# Shaping a minibinder for an IrrE-like domain

The target, an IrrE N-terminal-like domain-containing protein: MKIPNKVKVGAIDYDVEMKPFIEANGSRNYQGACEYTKTEISILEDISEERKQDTFIHELTHAIFYEAGFEDQDEDVINRIGKVLHQVIEDNDFK

The starting 92-residue minibinder: GEEEGFGSGESLSFKEFAPELLLVLLKNEDYEEEDLEKIFEELKELGARYVFAELEEFVIILGLFDSEEAYEEFLEFLKENIKVYFAERINN

Predicted starting complex, target first:
């Protein structure tokens, strides 16, 4: 799949940025981030394209649930959904 | 990757207060825009709320239903009207 530079989620346009590093809560251990107040999805640039796609779907899933009103999200649920969505997209050639 | 937003307050967990949730993945080449309008009209007729994310190749829709009956009617509507690549009830 192609990773866009912007995606509309509900009524909100999220920017999608490739970054040399991602900091959250004083840590730089993240491959991606979804920052709701900045309306930004960040993806670590120094990872494989397949990993970037996986990361994008994961952060997009966070944004979808946040914009639906779920501010406190179960990360296990997000991980499960994101992995299945990515697999279905890959298996059906959503290029 | 994780983020933690400093929100306006703690929201309810999916397990405790989530309505019936359906997540749907559609491949854009398999439908016309009029089909999306029918989907959104059906959601509105069922009193459901929804959020969608639109990308060039696909759309993801999260539907929030006040009852299992509304959830089942929407799922049946989807199966009869459009090719759906993923439709899953989110456990709560």
């Amino acid at each position: 799949m192609k990773i866009p530079n912007k995606v509309k989620v509900g009524a909100i346009d999220y920017d999608v940025e490739m970054k040399p590093f991602i900091e959250a809560n004083g840590s730089r251990n993240y491959q991606g981030a979804c920052e709701y107040t900045k309306t930004e999805i960040s993806i670590l640039e120094d990872i494989s394209e397949e990993r970037k796609q996986d990361t994008f779907i994961h952060e997009l899933t966070h944004a979808i649930f946040y914009e639906a009103g779920f501010e406190d999200q179960d990360e296990d649920v997000i991980n499960r959904i994101g992995k299945v969505l990515h697999q279905v997209i890959e298996d059906n050639d959503f290029k | 990757g994780e983020e933690e937003g400093f929100g306006s307050g703690e929201s309810l967990s999916f397990k405790e207060f989530a309505p019936e949730l359906l997540l749907v993945l559609l491949k854009n080449e398999d439908y016309e825009e009029e089909d999306l309008e029918k989907i959104f009209e059906e959601l509105k007729e069922l009193g459901a709320r929804y959020v969608f994310a639109e990308l060039e190749e696909f759309v993801i829709i999260l539907g929030l239903f006040d009852s299992e009956e509304a959830y089942e009617e929407f799922l049946e509507f989807l199966k009869e009207n459009i090719k759906v690549y993923f439709a899953e009830r989110i456990n709560n």

The target site combines largely hydrophobic helices, including Ile64, Phe65 and Leu85, with a strand spanning Val7 to Val9 and loops bearing Phe70 and Phe94. The binder meets it with a four-stranded sheet.

All structures and effects here come from modelling, and none has been checked at the bench. Each candidate mutates the binder and is compared with the parent sequence, the best design so far.

## 1. How does p.Leu62Glu affect binding?

Prediction: A large loss. Binder Leu62, on strand 3, rests against target Ile64 and Phe65. Glutamate yields no reliable pose, plausibly because burying a charge among nonpolar side chains is costly.

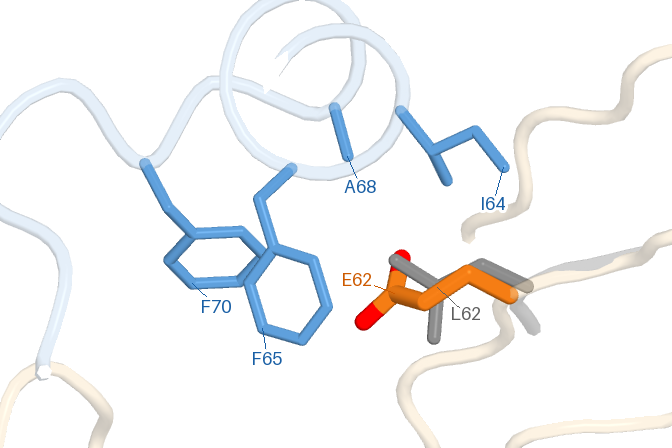
The p.Leu62Glu mutation beside target Ile64, Phe65, Ala68 and Phe70, with the old side chain gray, the new one orange and target residues blue. Here and below, any dashes link polar atoms that lie close in one sampled model; a bond that most other predictions lack is treated as absent in the text.

## 2. What do p.Phe52Tyr and p.Phe86Trp do together?

Prediction: They impair binding. Binder position 52 keeps its backbone hydrogen bond to target Gly10, while Trp86 adds target Val88 to its Val84 and Leu85 contacts. However, binder Leu25, Lys27 and Leu55 lose contacts. The bulkier rings may disturb the fit, though neither can be singled out.

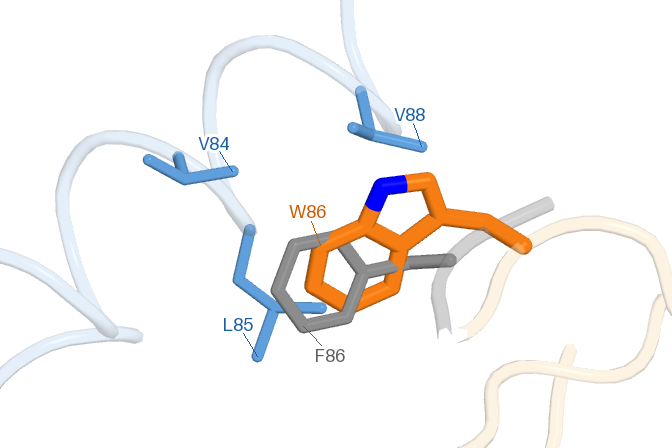
The p.Phe86Trp mutation with target Val84, Leu85 and Val88.

## 3. What follows from p.Ser11Pro?

Prediction: Binding is greatly impaired. Neither residue at this loop position steadily touches the target, yet contacts change elsewhere: binder Phe17 replaces Leu21 on target Phe70, and Lys27 loses its hydrogen bond to target Asn92. Proline may restrict the loop, but the contacts leave the cause unclear.

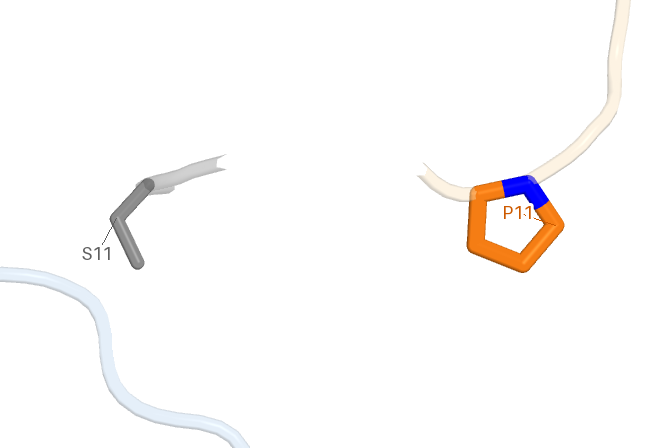
The p.Ser11Pro mutation, with the old binder overlaid on the new pose.

## 4. Does p.Glu3Gly matter?

Prediction: Essentially no change. This position near the binder's N-terminus makes no lasting target contact with either residue. The starting design remains the parent.

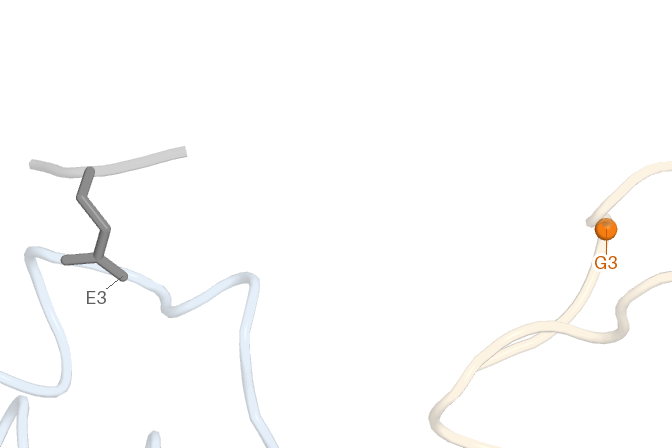
The p.Glu3Gly mutation, with the old binder superposed on the new pose.

## 5. How do p.Phe52Val and p.Glu88Tyr fare?

Prediction: A gain, and both enter the parent sequence. Val52, a good strand former, preserves the backbone bond to target Gly10. On strand 4, Tyr88 trades a salt bridge with target Arg80 for a hydrogen bond and also packs against target Val84, a pairing that suits a ring with a polar tip. The pose shifts, bringing binder Leu22 and Ile60 onto target Leu85 in place of Leu23 and Leu25. Neither mutation earns the credit alone.

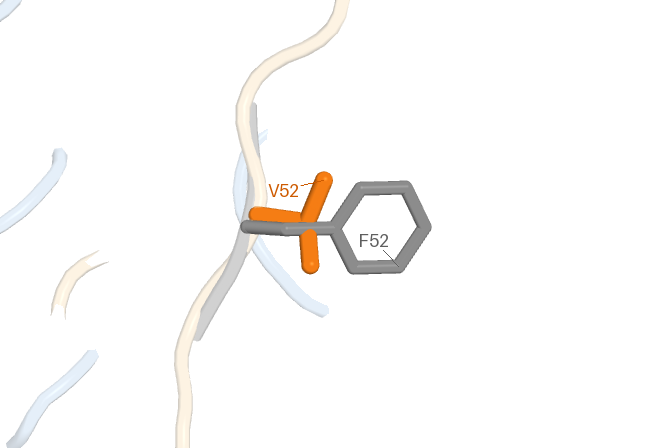
The p.Phe52Val mutation, with no target residue near enough to draw.

## 6. What is the effect of p.Leu22Lys?

Prediction: Binding is impaired. In the parent, binder Leu22 on strand 1 covers target Ile81 and Leu85. Lysine holds neither, probably because its charge favors water. The binder repositions, and new contacts from its Phe14 apparently fail to compensate.

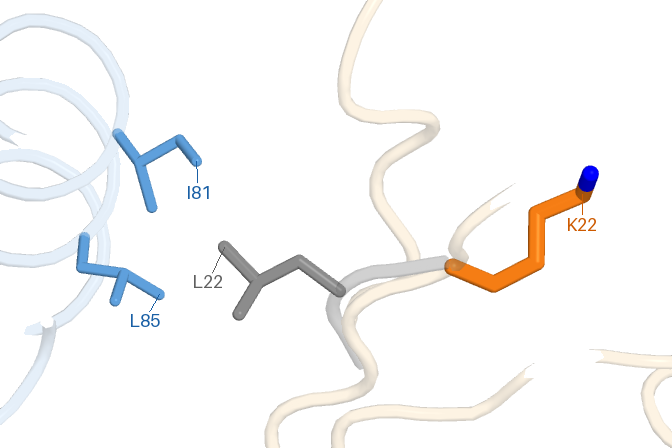
The p.Leu22Lys mutation near target Ile81 and Leu85.

## 7. What does p.Asn91Arg change?

Prediction: It improves binding and is carried forward. Asn91, near the binder's C-terminus, has no steady target contact, and arginine only grazes target Val77 and Arg80. That hardly explains the gain. The accompanying shift may matter more, as it settles binder Leu21, Leu23 and Leu25 on target Phe70, Leu85 and Val88, respectively, while Leu22 leaves Leu85.

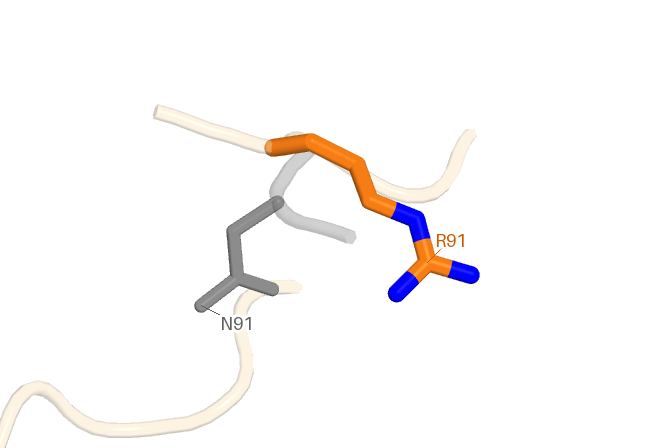
The p.Asn91Arg mutation, with no target residue in drawing range.

## 8. What happens with p.Phe14Tyr and p.Tyr85Glu?

Prediction: A large loss. Binder Tyr14 keeps the contact with target Phe70 and adds Phe65. Binder Tyr85 packs against target Lys95 and hydrogen-bonds to its backbone, whereas Glu85 merely brushes target Asn92. The pose moves, and binder Val84 leaves target Phe94. Loosening around the target's C-terminal loop is a possible cause, but the mutations are not separated.

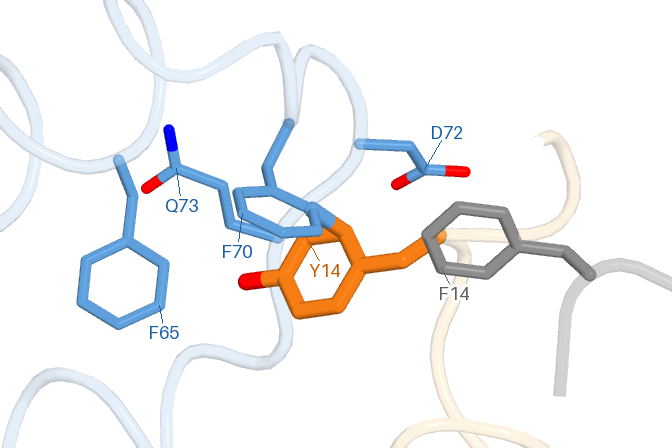
The p.Phe14Tyr mutation near target Phe65, Phe70, Asp72 and Gln73, with the old binder overlaid on the new pose.

## 9. And p.Phe58Ser with p.Tyr85Asp?

Prediction: The pair severely impairs binding. Binder Phe58 lies against target Met1 and Ile89, and Tyr85 against target Lys95. Neither small, polar replacement keeps a steady contact. Losing aromatic surface probably hurts, though each mutation's share is unknown.

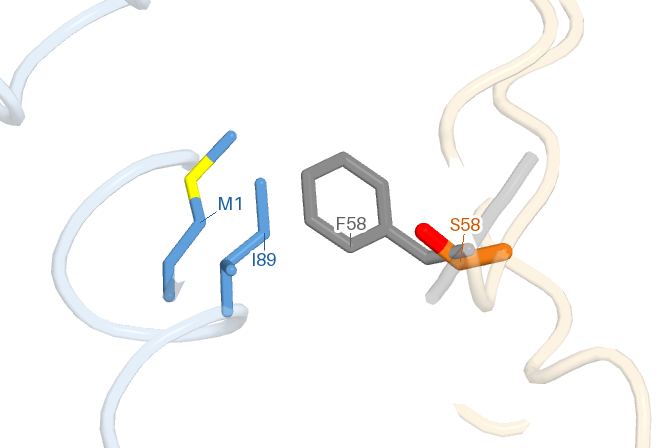
The p.Phe58Ser mutation beside target Met1 and Ile89.

## 10. How does the interface respond to p.Leu62Phe?

Prediction: With a large loss of binding. Binder Phe62 retains target Ile64 and Phe65 and reaches Ala68 and Phe70 as well. But the pose shifts, and binder Leu21, Leu23 and Leu25 all lose contacts. Together with the glutamate result, this suggests that position 62 needs the right size as well as hydrophobicity.

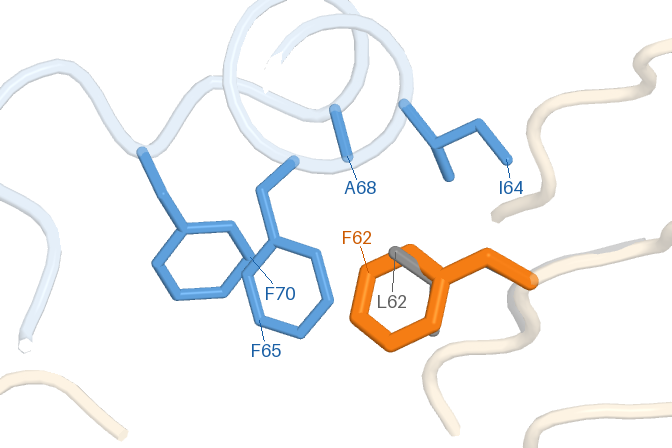
The p.Leu62Phe mutation among target Ile64, Phe65, Ala68 and Phe70.

## 11. What comes of p.Ile60Met?

Prediction: Binding is strongly impaired. On strand 3, methionine keeps isoleucine's contact with target Ile64 and extends to Leu85, while binder Leu64 slips off target Ala68 and Tyr85 stops packing on target Lys95. Branched isoleucine may brace the strand better, although these modest changes do not fully explain the drop.

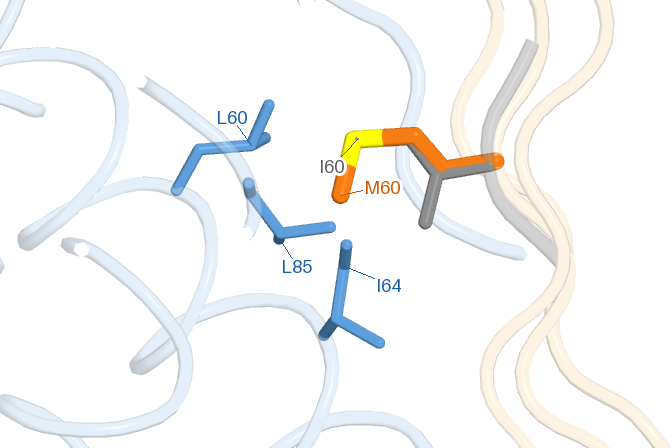
The p.Ile60Met mutation with target Leu60, Ile64 and Leu85.

## 12. What difference does p.Phe58Tyr make?

Prediction: A gain, so Tyr58 joins the parent sequence. The ring stays on target Met1 and Ile89 and now also meets Phe94, while binder Phe86 picks up target Leu85. Tyrosine seems to extend the aromatic packing, with no hydrogen bond to the target seen for its hydroxyl.

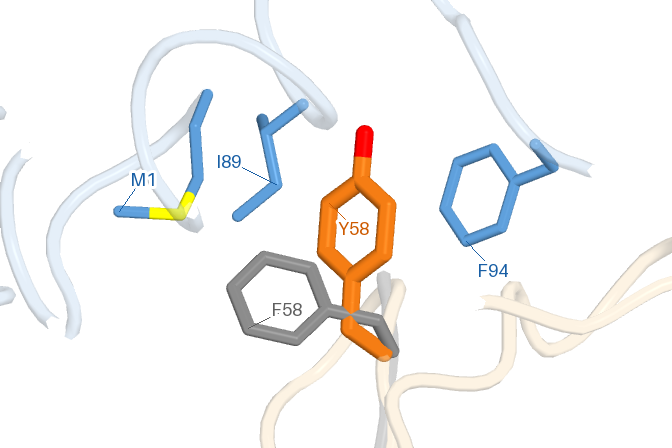
The p.Phe58Tyr mutation beside target Met1, Ile89 and Phe94.

## 13. How do p.Ala53Trp and p.Tyr58Leu play out?

Prediction: A large loss, with no dependable pose. In the parent, binder Ala53 sits against target Ile64, between residues that pair with the target's strand. Tryptophan may not fit there, and leucine removes the ring that meets target Met1, Ile89 and Phe94. Either could be responsible.

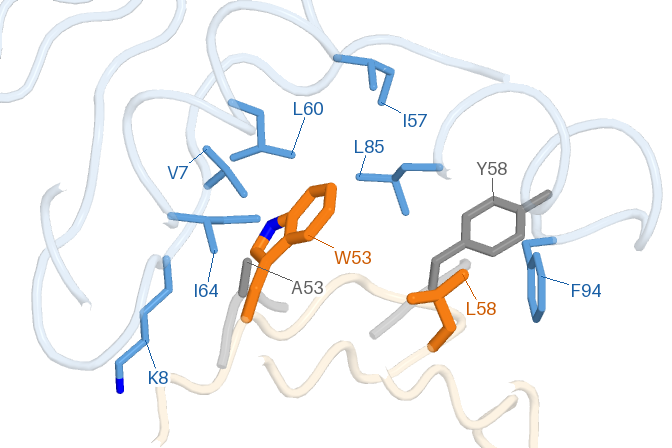
The p.Ala53Trp and p.Tyr58Leu mutations, with target residues including Val7, Ile64, Leu85 and Phe94.

## 14. What about p.Lys83His?

Prediction: It sharply impairs binding. Binder Lys83, in a loop, only skims target Lys95, and histidine makes no steady contact. The pose shifts, separating binder Lys27 from target Asn92, Leu55 from target Leu60 and Tyr58 from target Met1. The local contacts do not explain so broad an effect.

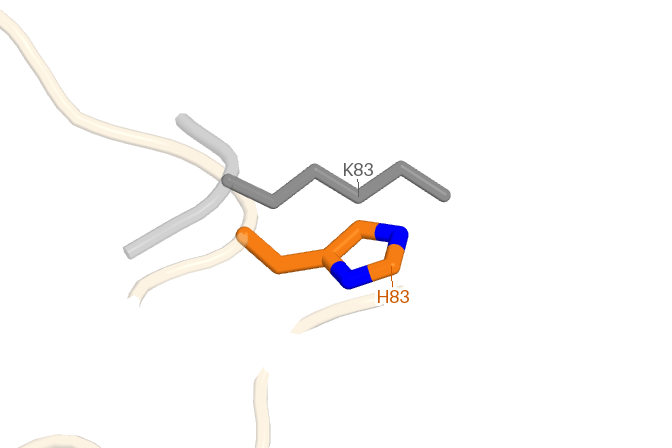
The p.Lys83His mutation, with no target residue close enough to show.

## 15. What results from p.Leu55Lys and p.Phe86Met?

Prediction: A large loss, and the pose becomes uncertain. Binder Leu55 normally nestles among target Val7, Phe56 and Leu60, while Phe86 spans target Val84, Leu85, Val88 and Phe94. A charge in the first patch and a flexible chain in the second could each be costly.

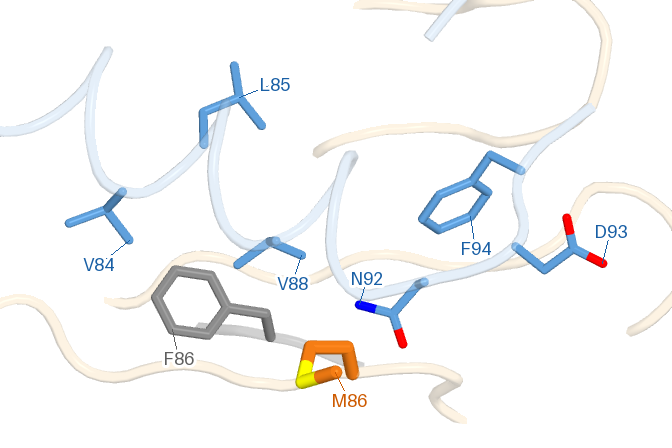
The p.Phe86Met mutation near target Val84, Leu85, Val88 and Phe94.

## 16. Do p.Glu2Leu and p.Val59Thr alter binding?

Prediction: No appreciable change, so the parent stands. Neither binder position steadily contacts the target, before or after. Binder Leu55 gains target Pro4, and Glu57 hydrogen-bonds to the backbone of target Lys2, without evident benefit.

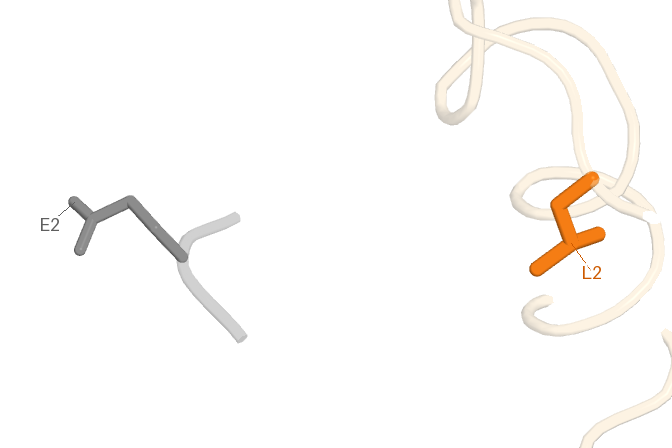
The p.Glu2Leu mutation, with the old binder laid over the new pose.

## What this target wants

The best design is candidate 12, carrying p.Phe52Val, p.Phe58Tyr, p.Glu88Tyr and p.Asn91Arg: GEEEGFGSGESLSFKEFAPELLLVLLKNEDYEEEDLEKIFEELKELGARYVVAELEEYVIILGLFDSEEAYEEFLEFLKENIKVYFAYRIRN

Its interface is modelled with confidence, and its predicted binding is far better than the starting design's.

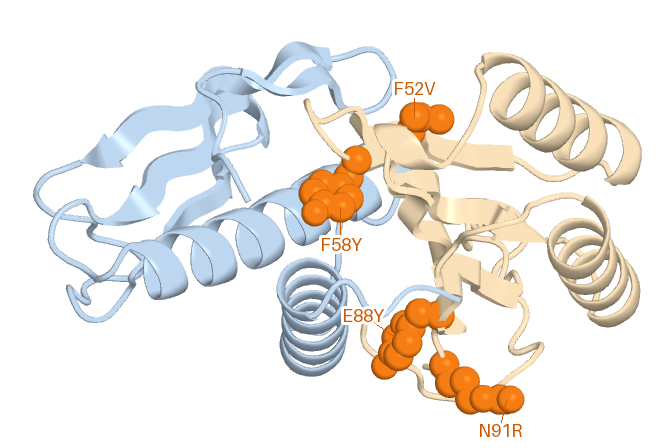
The final complex, with the target pale blue, the binder pale orange and side chains that differ from the start as orange spheres.

The predictions favor a hydrophobic sheet aligned by backbone hydrogen bonds from binder positions 52 and 54 to target Gly10 and Lys8. At its center, binder Ile60 and Leu62 meet target Ile64, and medium-sized aliphatic side chains fare best there. Binder Ala53 and Leu55 fit alongside, while Leu21, Leu23 and Leu25 cover target Phe70, Leu85 and Val88.

Aromatics are favored around this center: binder Tyr58 against target Met1, Ile89 and Phe94, Phe86 over target Val84 and Val88, and Tyr88 against target Ile81 and Val84. Binder Lys27 and Tyr85 hydrogen-bond to the target's C-terminal loop. The evidence for positions 52, 53, 55, 85, 86 and 88 comes only from paired mutations.

The models argue against charges on the hydrophobic patches, extra bulk at position 62 and methionine at 60. They also favor keeping binder Ser11, Lys83 and Arg91, which matter despite little or no direct contact. Above all, a side chain that touches more of the target can still lower predicted binding when contacts elsewhere give way.